# Side-chain replacements in a minibinder against a DUF1902 protein

The target was the DUF1902 domain-containing protein from *Rodentibacter myodis*.

Target sequence: MSVKNRLDRINPPYLVEVMYDVEDNVPSWIGTCDKLRLVTEGRTYEELQERVWEIAPEMHELQGYGKESDNIRISFIQTESHTEHQRLEM

Starting binder sequence: MKSFRELMREYLELYKRNPEEAERVAEETLKEAEGSNSDFVLVKLTPISSEEGEPRYSLELRVRRSSGPRLSGSLEGSLEELEKKLQ

Folding the sequences together gives this model.
Amino acid sequence: MSVKNRLDRINPPYLVEVMYDVEDNVPSWIGTCDKLRLVTEGRTYEELQERVWEIAPEMHELQGYGKESDNIRISFIQTESHTEHQRLEM
Amino acid sequence: MKSFRELMREYLELYKRNPEEAERVAEETLKEAEGSNSDFVLVKLTPISSEEGEPRYSLELRVRRSSGPRLSGSLEGSLEELEKKLQ
Repeated sequence: MSVKNRLDRINPPYLVEVMYDVEDNVPSWIGTCDKLRLVTEGRTYEELQERVWEIAPEMHELQGYGKESDNIRISFIQTESHTEHQRLEM
Repeated sequence: MKSFRELMREYLELYKRNPEEAERVAEETLKEAEGSNSDFVLVKLTPISSEEGEPRYSLELRVRRSSGPRLSGSLEGSLEELEKKLQ
């Protein structure tokens, strides 16, 4: 069992679902964490991750799950279908 | 920009002093957001149905800035619970 798998069992990460969206010809990366009741976006995937890290610790404490200083872990998950994958390769 | 805690706390304090003014501020911000103005910070307190016990609310923050991220977050609870969380 890898170290990562053990960490997931004893300190499970928040799951941030990531999707690529185009609105009015403006692409963006949207991240949603239901447990934290949090939605944010970035112009790039890296910017999205940065925004999530700026906000999630505060929401972790505000939701009552711990303290803002806790060493929370976050997994970014993007799910796509075959059709979605073909469109992104354009 | 102020933190989620600060923005939510300021709105809740306004709501306690003058709920009609707090609701007007939220409504005016929503109207601006629906217009051609792309920047806004909206905080809104919405009652949640409760069949017994004290009233519960959803306190929601939505932010849109032309040079920054769009984001939203929310908390649930009674007014007392929300105040405690936002201290």

All structures and binding outcomes described here were predicted by computer rather than measured.

## Variant 1

Phe4→Arg and Arg70→Lys in the binder gave lower predicted affinity than the parent, the best design so far. In the parent, Phe4 of the first helix lay against target Ile55, Glu58 and Met59, while Arg70 of the third strand formed a salt bridge with target Glu23. The variant could not be placed reliably, though a charge plausibly suited Phe4's largely nonpolar site poorly.

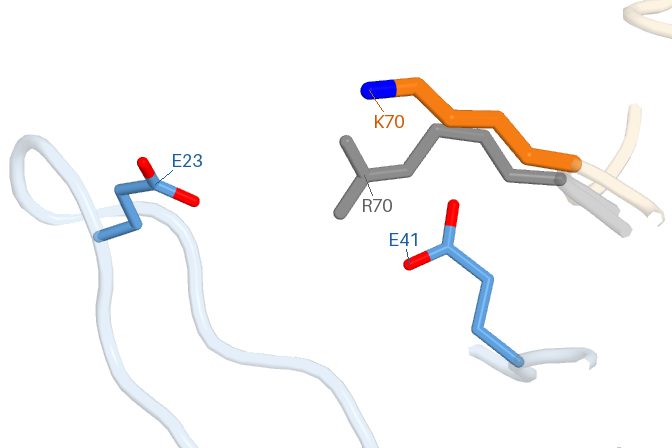
Arg70→Lys near target Glu23 and Glu41, with the old side chain gray, the new one orange and target residues blue. Each close-up shows one of several predicted models, with close polar atoms joined by dashes; the description keeps to bonds found in a majority of the models.

## Variant 2

Predicted affinity was lower with Ser3→Ala and Phe4→Trp. Alanine lacked the hydroxyl through which Ser3, a loop residue, had hydrogen-bonded to target Glu58. Tryptophan reached target Leu38 and kept Ile55 and Met59, but gave up its packing and backbone hydrogen bond with Glu58. Either replacement could have contributed by loosening the hold on that glutamate.

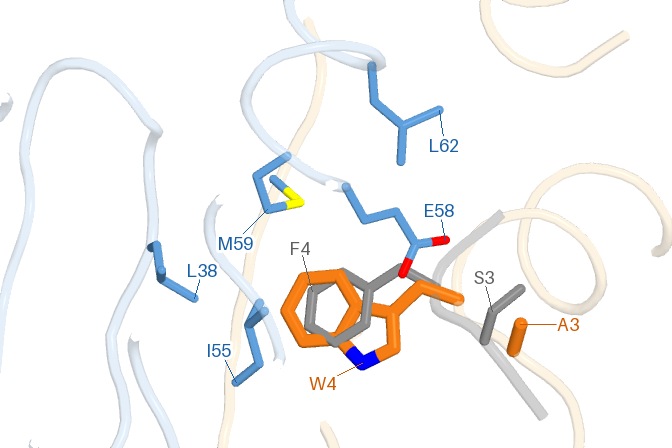
Phe4→Trp and Ser3→Ala with target Leu38, Ile55, Glu58 and Met59.

## Variant 3

Leu71→Ile and Leu75→Phe, both in the third strand, made predicted affinity much lower. Leu71 had rested on target Thr40 and Ile55, and Leu75 on target Leu62 and Gln63. Both replacements remained hydrophobic, suggesting that shape mattered, but no dependable complex emerged to show how.

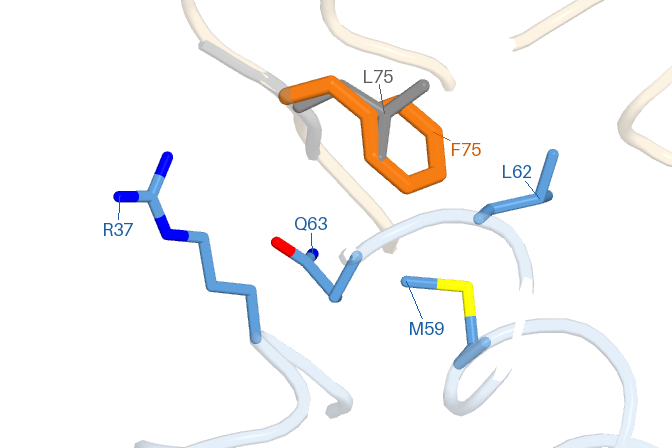
Leu75→Phe near target Met59, Leu62 and Gln63.

## Variant 4

With Leu75→Met and Glu76→Tyr, predicted affinity fell sharply. Neutral tyrosine could not reproduce the salt bridge from Glu76 to target Arg37, and methionine put a more flexible chain where leucine had met target Leu62 and Gln63. The variant's position on the target was uncertain, so these remained possible causes only.

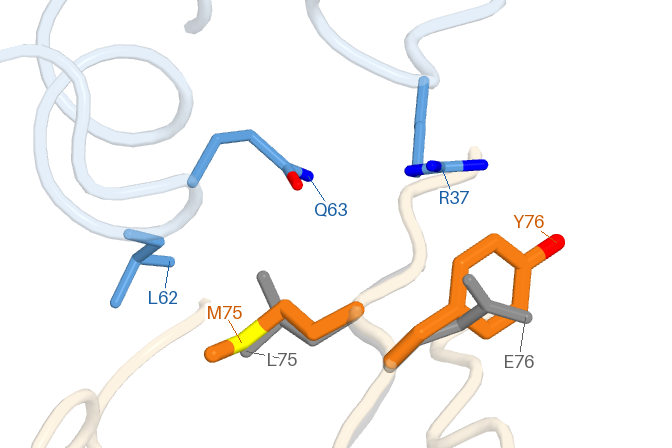
Leu75→Met and Glu76→Tyr with target Arg37, Leu62 and Gln63.

## Variant 5

Pairing Leu75→Phe with Leu86→Ala gave far lower predicted affinity. Leu86, in the third helix, had only grazed target Leu62. No reliable binding geometry was obtained. A second large drop involving Phe75 cast suspicion on the ring, although it was never tested alone.

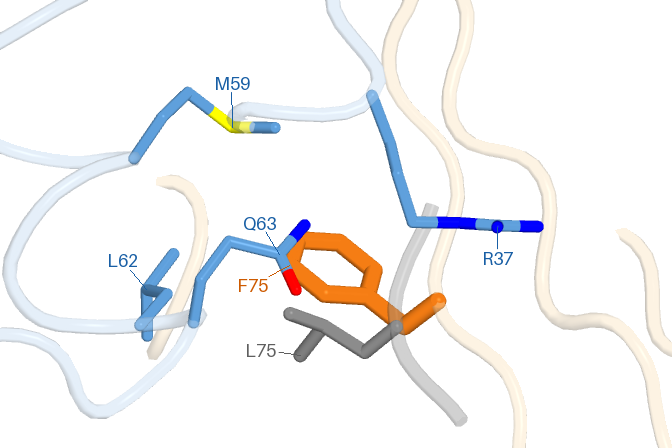
Leu75→Phe with target Arg37, Met59, Leu62 and Gln63.

## Variant 6

Pro69→Asn and Arg70→Leu raised predicted affinity, and this variant became the parent. Asn69 exchanged proline's packing against target Glu41 and Arg51 for a hydrogen bond to target Glu47. Leu70 lost the salt bridge to target Glu23, yet still lay against Glu41 and paired with its backbone. Leucine may have suited the nonpolar stem of that glutamate, but the two replacements were not separated here.

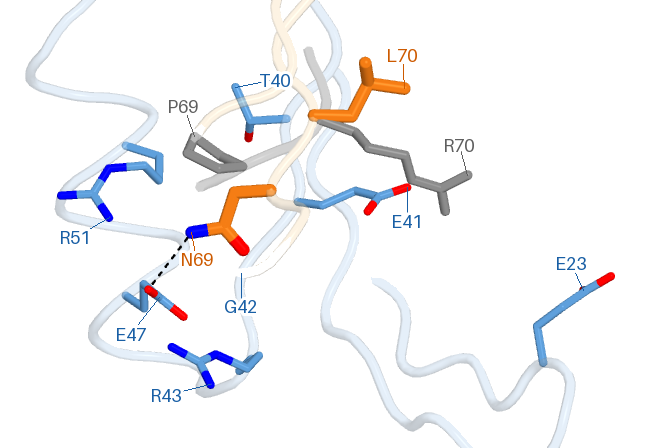
Pro69→Asn and Arg70→Leu with target Glu23, Glu41, Glu47 and Arg51.

## Variant 7

Asn69→Tyr left predicted affinity essentially unchanged, and the parent was retained. The ring spread across target Ser28, Glu41, Gly42, Arg43 and Arg51, while the hydrogen bond to target Glu47 disappeared. Broader contact at this end of the strand brought no evident advantage.

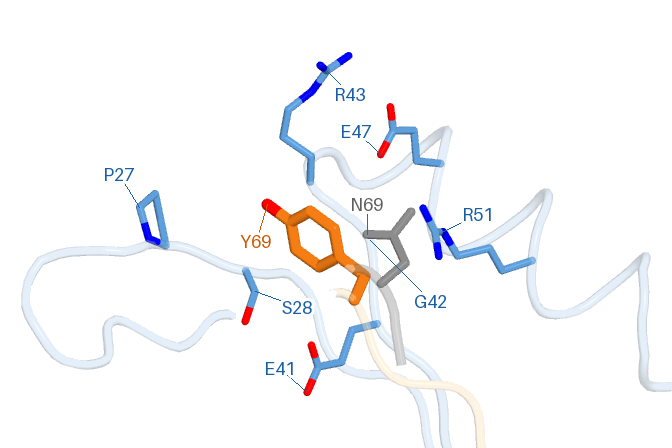
Asn69→Tyr among target Ser28, Glu41, Arg43, Glu47 and Arg51.

## Variant 8

Ser72→Leu and Lys85→Leu lowered predicted affinity greatly. Leu72 preserved backbone pairing with target Val39 and added packing there, but Leu85, in the third helix, lost lysine's hydrogen bond to the backbone of target Gln63. Elsewhere, Phe4 parted from target Met59 and Asn69 from target Glu47, suggesting a wider disturbance of the fit.

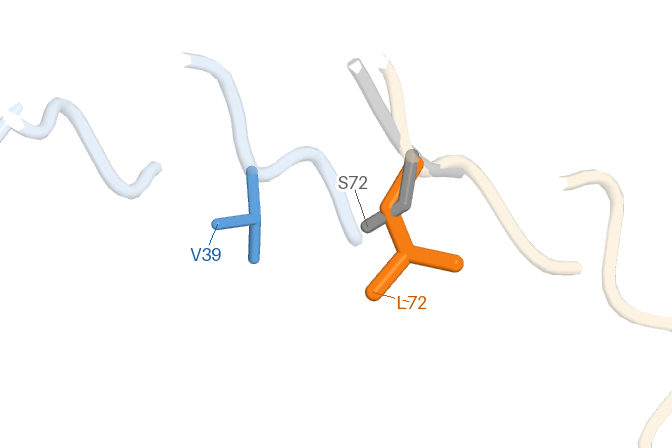
Ser72→Leu beside target Val39.

## Variant 9

The variant carrying Arg5→Pro and Ser74→Glu had much lower predicted affinity. Arg5 had formed a salt bridge with target Glu61, touched Leu62 and hydrogen-bonded through its backbone to Glu58, while Ser74 had paired with the backbone of target Arg37. Proline lacks both a charge and an amide hydrogen, a plausible cause, though the new complex was too uncertain to confirm it.

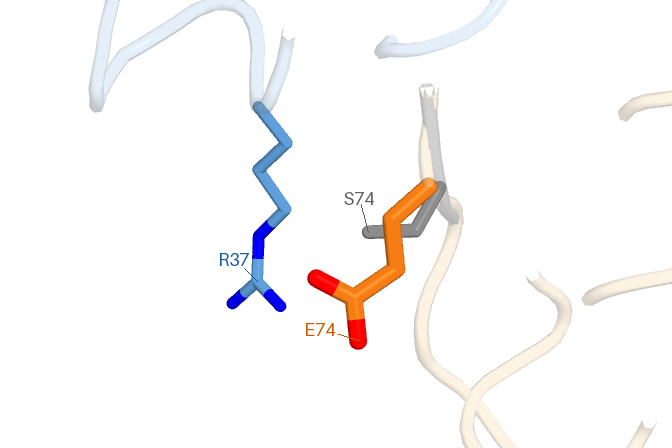
Ser74→Glu beside target Arg37.

## Variant 10

Leu71→Gln and Leu75→Pro resulted in lower predicted affinity. Gln71 stayed against target Ile55 and added hydrogen bonds to Glu54 and the Arg51 backbone. Pro75 made only glancing contacts, however, and Ser74 lost its backbone hydrogen bond to target Gln63. Proline fits poorly within strands, and the losses around it may have outweighed the new polar bonds.

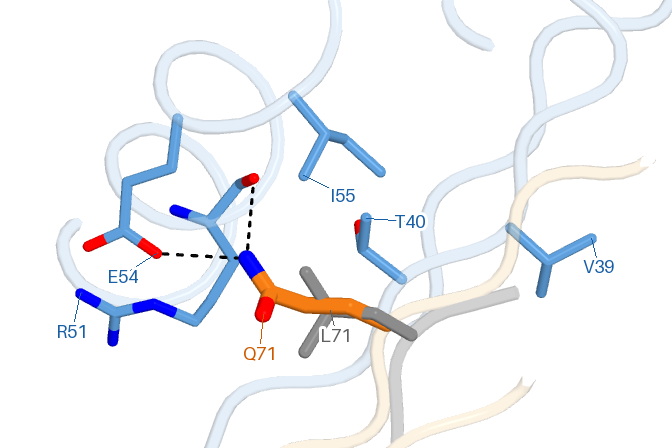
Leu71→Gln with target Arg51, Glu54 and Ile55.

## Variant 11

After Arg5→His and Ser74→Gln, predicted affinity was lower. His5 kept its contacts with target Glu58 and Leu62 but lost the salt bridge to Glu61, while Gln74 gained packing and a hydrogen bond with target Arg37. Phe4 also lost target Met59, and Asn69 target Glu47. The gains at Arg37 apparently did not compensate.

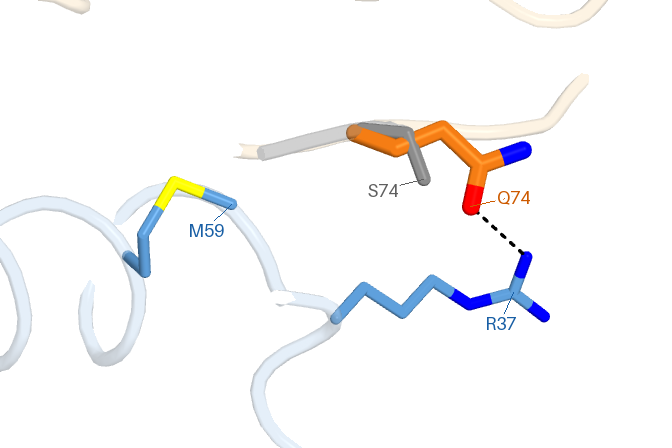
Ser74→Gln near target Arg37 and Met59.

## Variant 12

Leu70→Arg, a reversion, together with Leu75→Met lowered predicted affinity. Arg70 formed a salt bridge with target Glu41, and Met75 retained target Leu62 but no longer packed against Gln63. The added charge pair was evidently insufficient, though the contacts did not reveal which replacement was responsible.

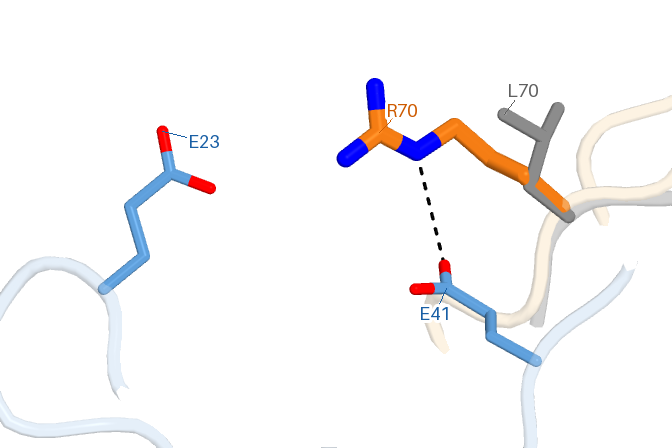
Leu70→Arg with target Glu23 and Glu41.

## Variant 13

Met8→Phe and Ser58→Asp gave higher predicted affinity, and both were carried into the new parent. Neither original residue had touched the target consistently. Phe8, in the first helix, now lay against target Leu62, and Asp58, in the second strand, formed a salt bridge with target Arg37. Each matched its partner's chemistry, so either or both could have helped.

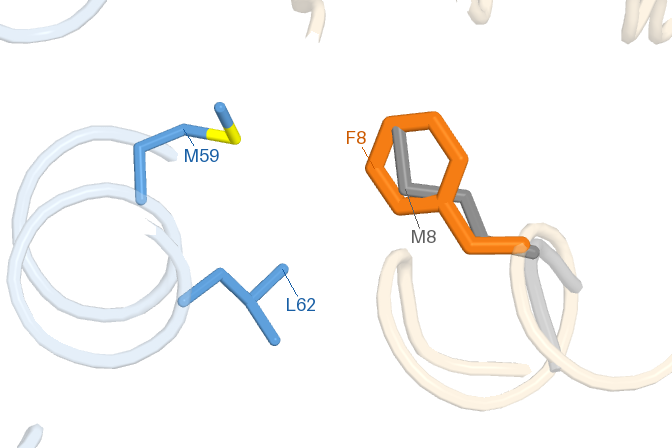
Met8→Phe near target Met59 and Leu62.

## Variant 14

With Gly73→Leu alone, predicted affinity rose, and the variant became the parent. Lacking a side chain, this third-strand glycine had scarcely reached the target. Leucine settled against target Leu38, Ile55 and Met59, probably filling a vacant hydrophobic space. The gain came despite the loss of a salt bridge between binder Arg65 and target Glu54, although Arg65 also ceased to crowd the like-charged target Arg51.

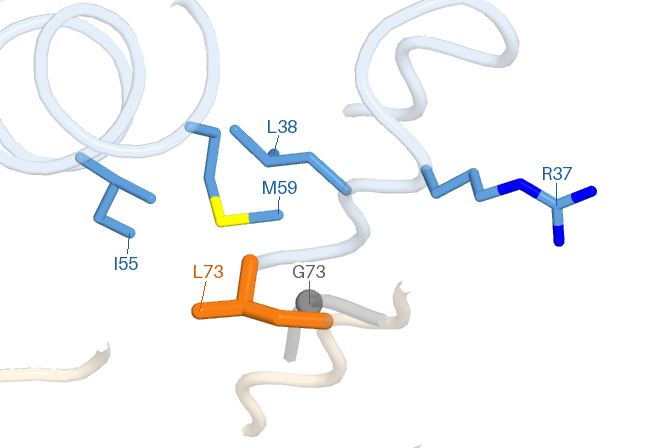
Gly73→Leu with target Leu38, Ile55 and Met59.

## Variant 15

Ser50→Glu and Ser72→Val made no appreciable difference to predicted affinity and were not kept. Binder position 50, in a loop, had no lasting target contact before or after. Val72 paired with the backbone of target Val39 just as serine had, consistent with a role played mainly by the main chain.

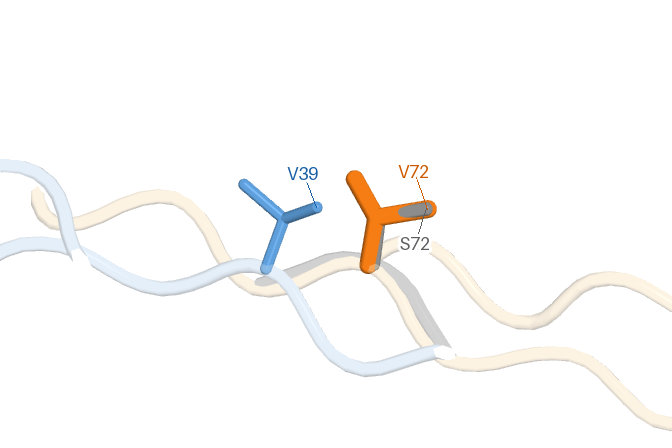
Ser72→Val beside target Val39.

## Variant 16

Leu73→Gln and Leu75→Gln sent predicted affinity far below the parent's. Leu73 had occupied the patch formed by target Leu38, Ile55 and Met59, and Leu75 had touched target Leu62. No trustworthy arrangement was found for the variant, but burying polar amides against these nonpolar residues would probably have been costly.

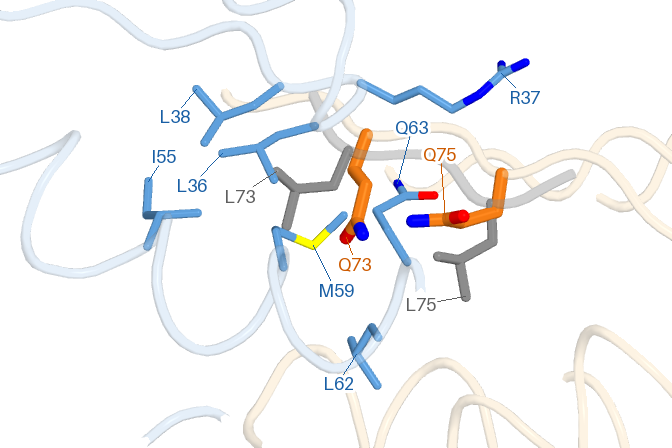
Leu73→Gln and Leu75→Gln superimposed on the parent's pose, with target Leu38, Ile55, Met59 and Leu62.

## Variant 17

The reversion Asn69→Pro left predicted affinity about level, so the parent stood. By now Asn69 only brushed target Glu41, Glu47 and Arg51. Proline restored packing against Glu41 and Arg51, while binder Leu70 lost its backbone pairing with Glu41. This indifference hinted that Leu70 had mattered more in variant 6, although the parent had since changed.

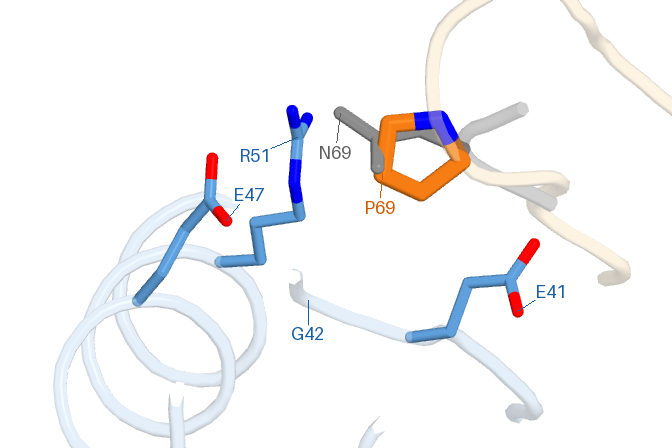
Asn69→Pro with target Glu41, Glu47 and Arg51.

## Variant 18

Phe4→Gln combined with Arg5→Tyr yielded much lower predicted affinity. The pair removed both the ring that lay against target Ile55 and Glu58 and the positive charge that met target Glu61. Either loss could have unseated the first helix, but the variant's placement was too uncertain to tell.

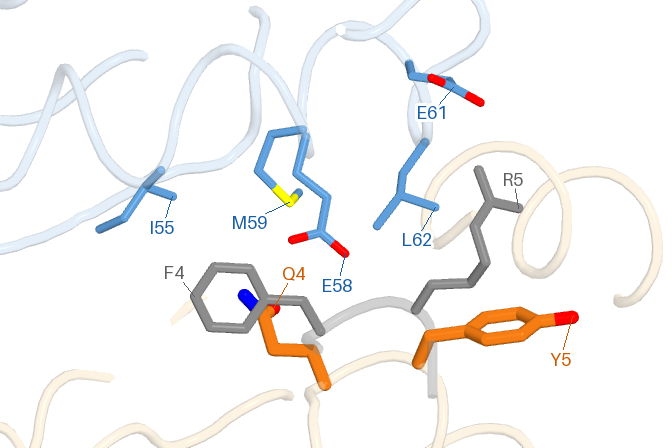
Phe4→Gln and Arg5→Tyr superimposed on the parent's pose, with target Ile55, Glu58, Glu61 and Leu62.

## The final design and what the target favored

Variant 14 was the best overall, with a confidently modelled interface and far higher predicted affinity than the starting design. It carried Met8→Phe, Ser58→Asp, Pro69→Asn, Arg70→Leu and Gly73→Leu.

Final binder sequence: MKSFRELFREYLELYKRNPEEAERVAEETLKEAEGSNSDFVLVKLTPISSEEGEPRYDLELRVRRSSGNLLSLSLEGSLEELEKKLQ

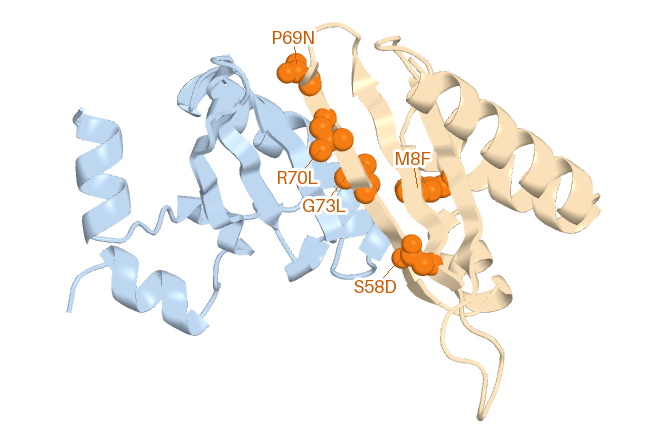
The final complex, with the target pale blue, the binder pale orange and side chains that differ from the start as orange spheres.

The predictions favored a binder strand whose backbone at positions 70, 72 and 74 paired with target Glu41, Val39 and Arg37. Alongside it, they favored nonpolar cover for target Leu38, Ile55, Met59 and Leu62, supplied by binder leucines 71, 73 and 75 and phenylalanines 4 and 8. Only Leu73 had its benefit demonstrated in isolation. Complementary polar groups completed the interface: Arg5 met target Glu61, Asp58 and Glu76 met target Arg37, and Lys85 bonded to the backbone of target Gln63.

Binder position 69 accepted proline, asparagine or tyrosine, position 72 accepted serine or valine, and position 70 needed no charge. The predictions disfavored every variant that replaced Phe4, Arg5, Leu71 or Leu75, always as one of two replacements, as well as those that removed Glu76 or Lys85. They argued against putting polar side chains on the hydrophobic patch, and against giving up established packing or the salt bridges to target Glu61 and Arg37 for extra contacts elsewhere.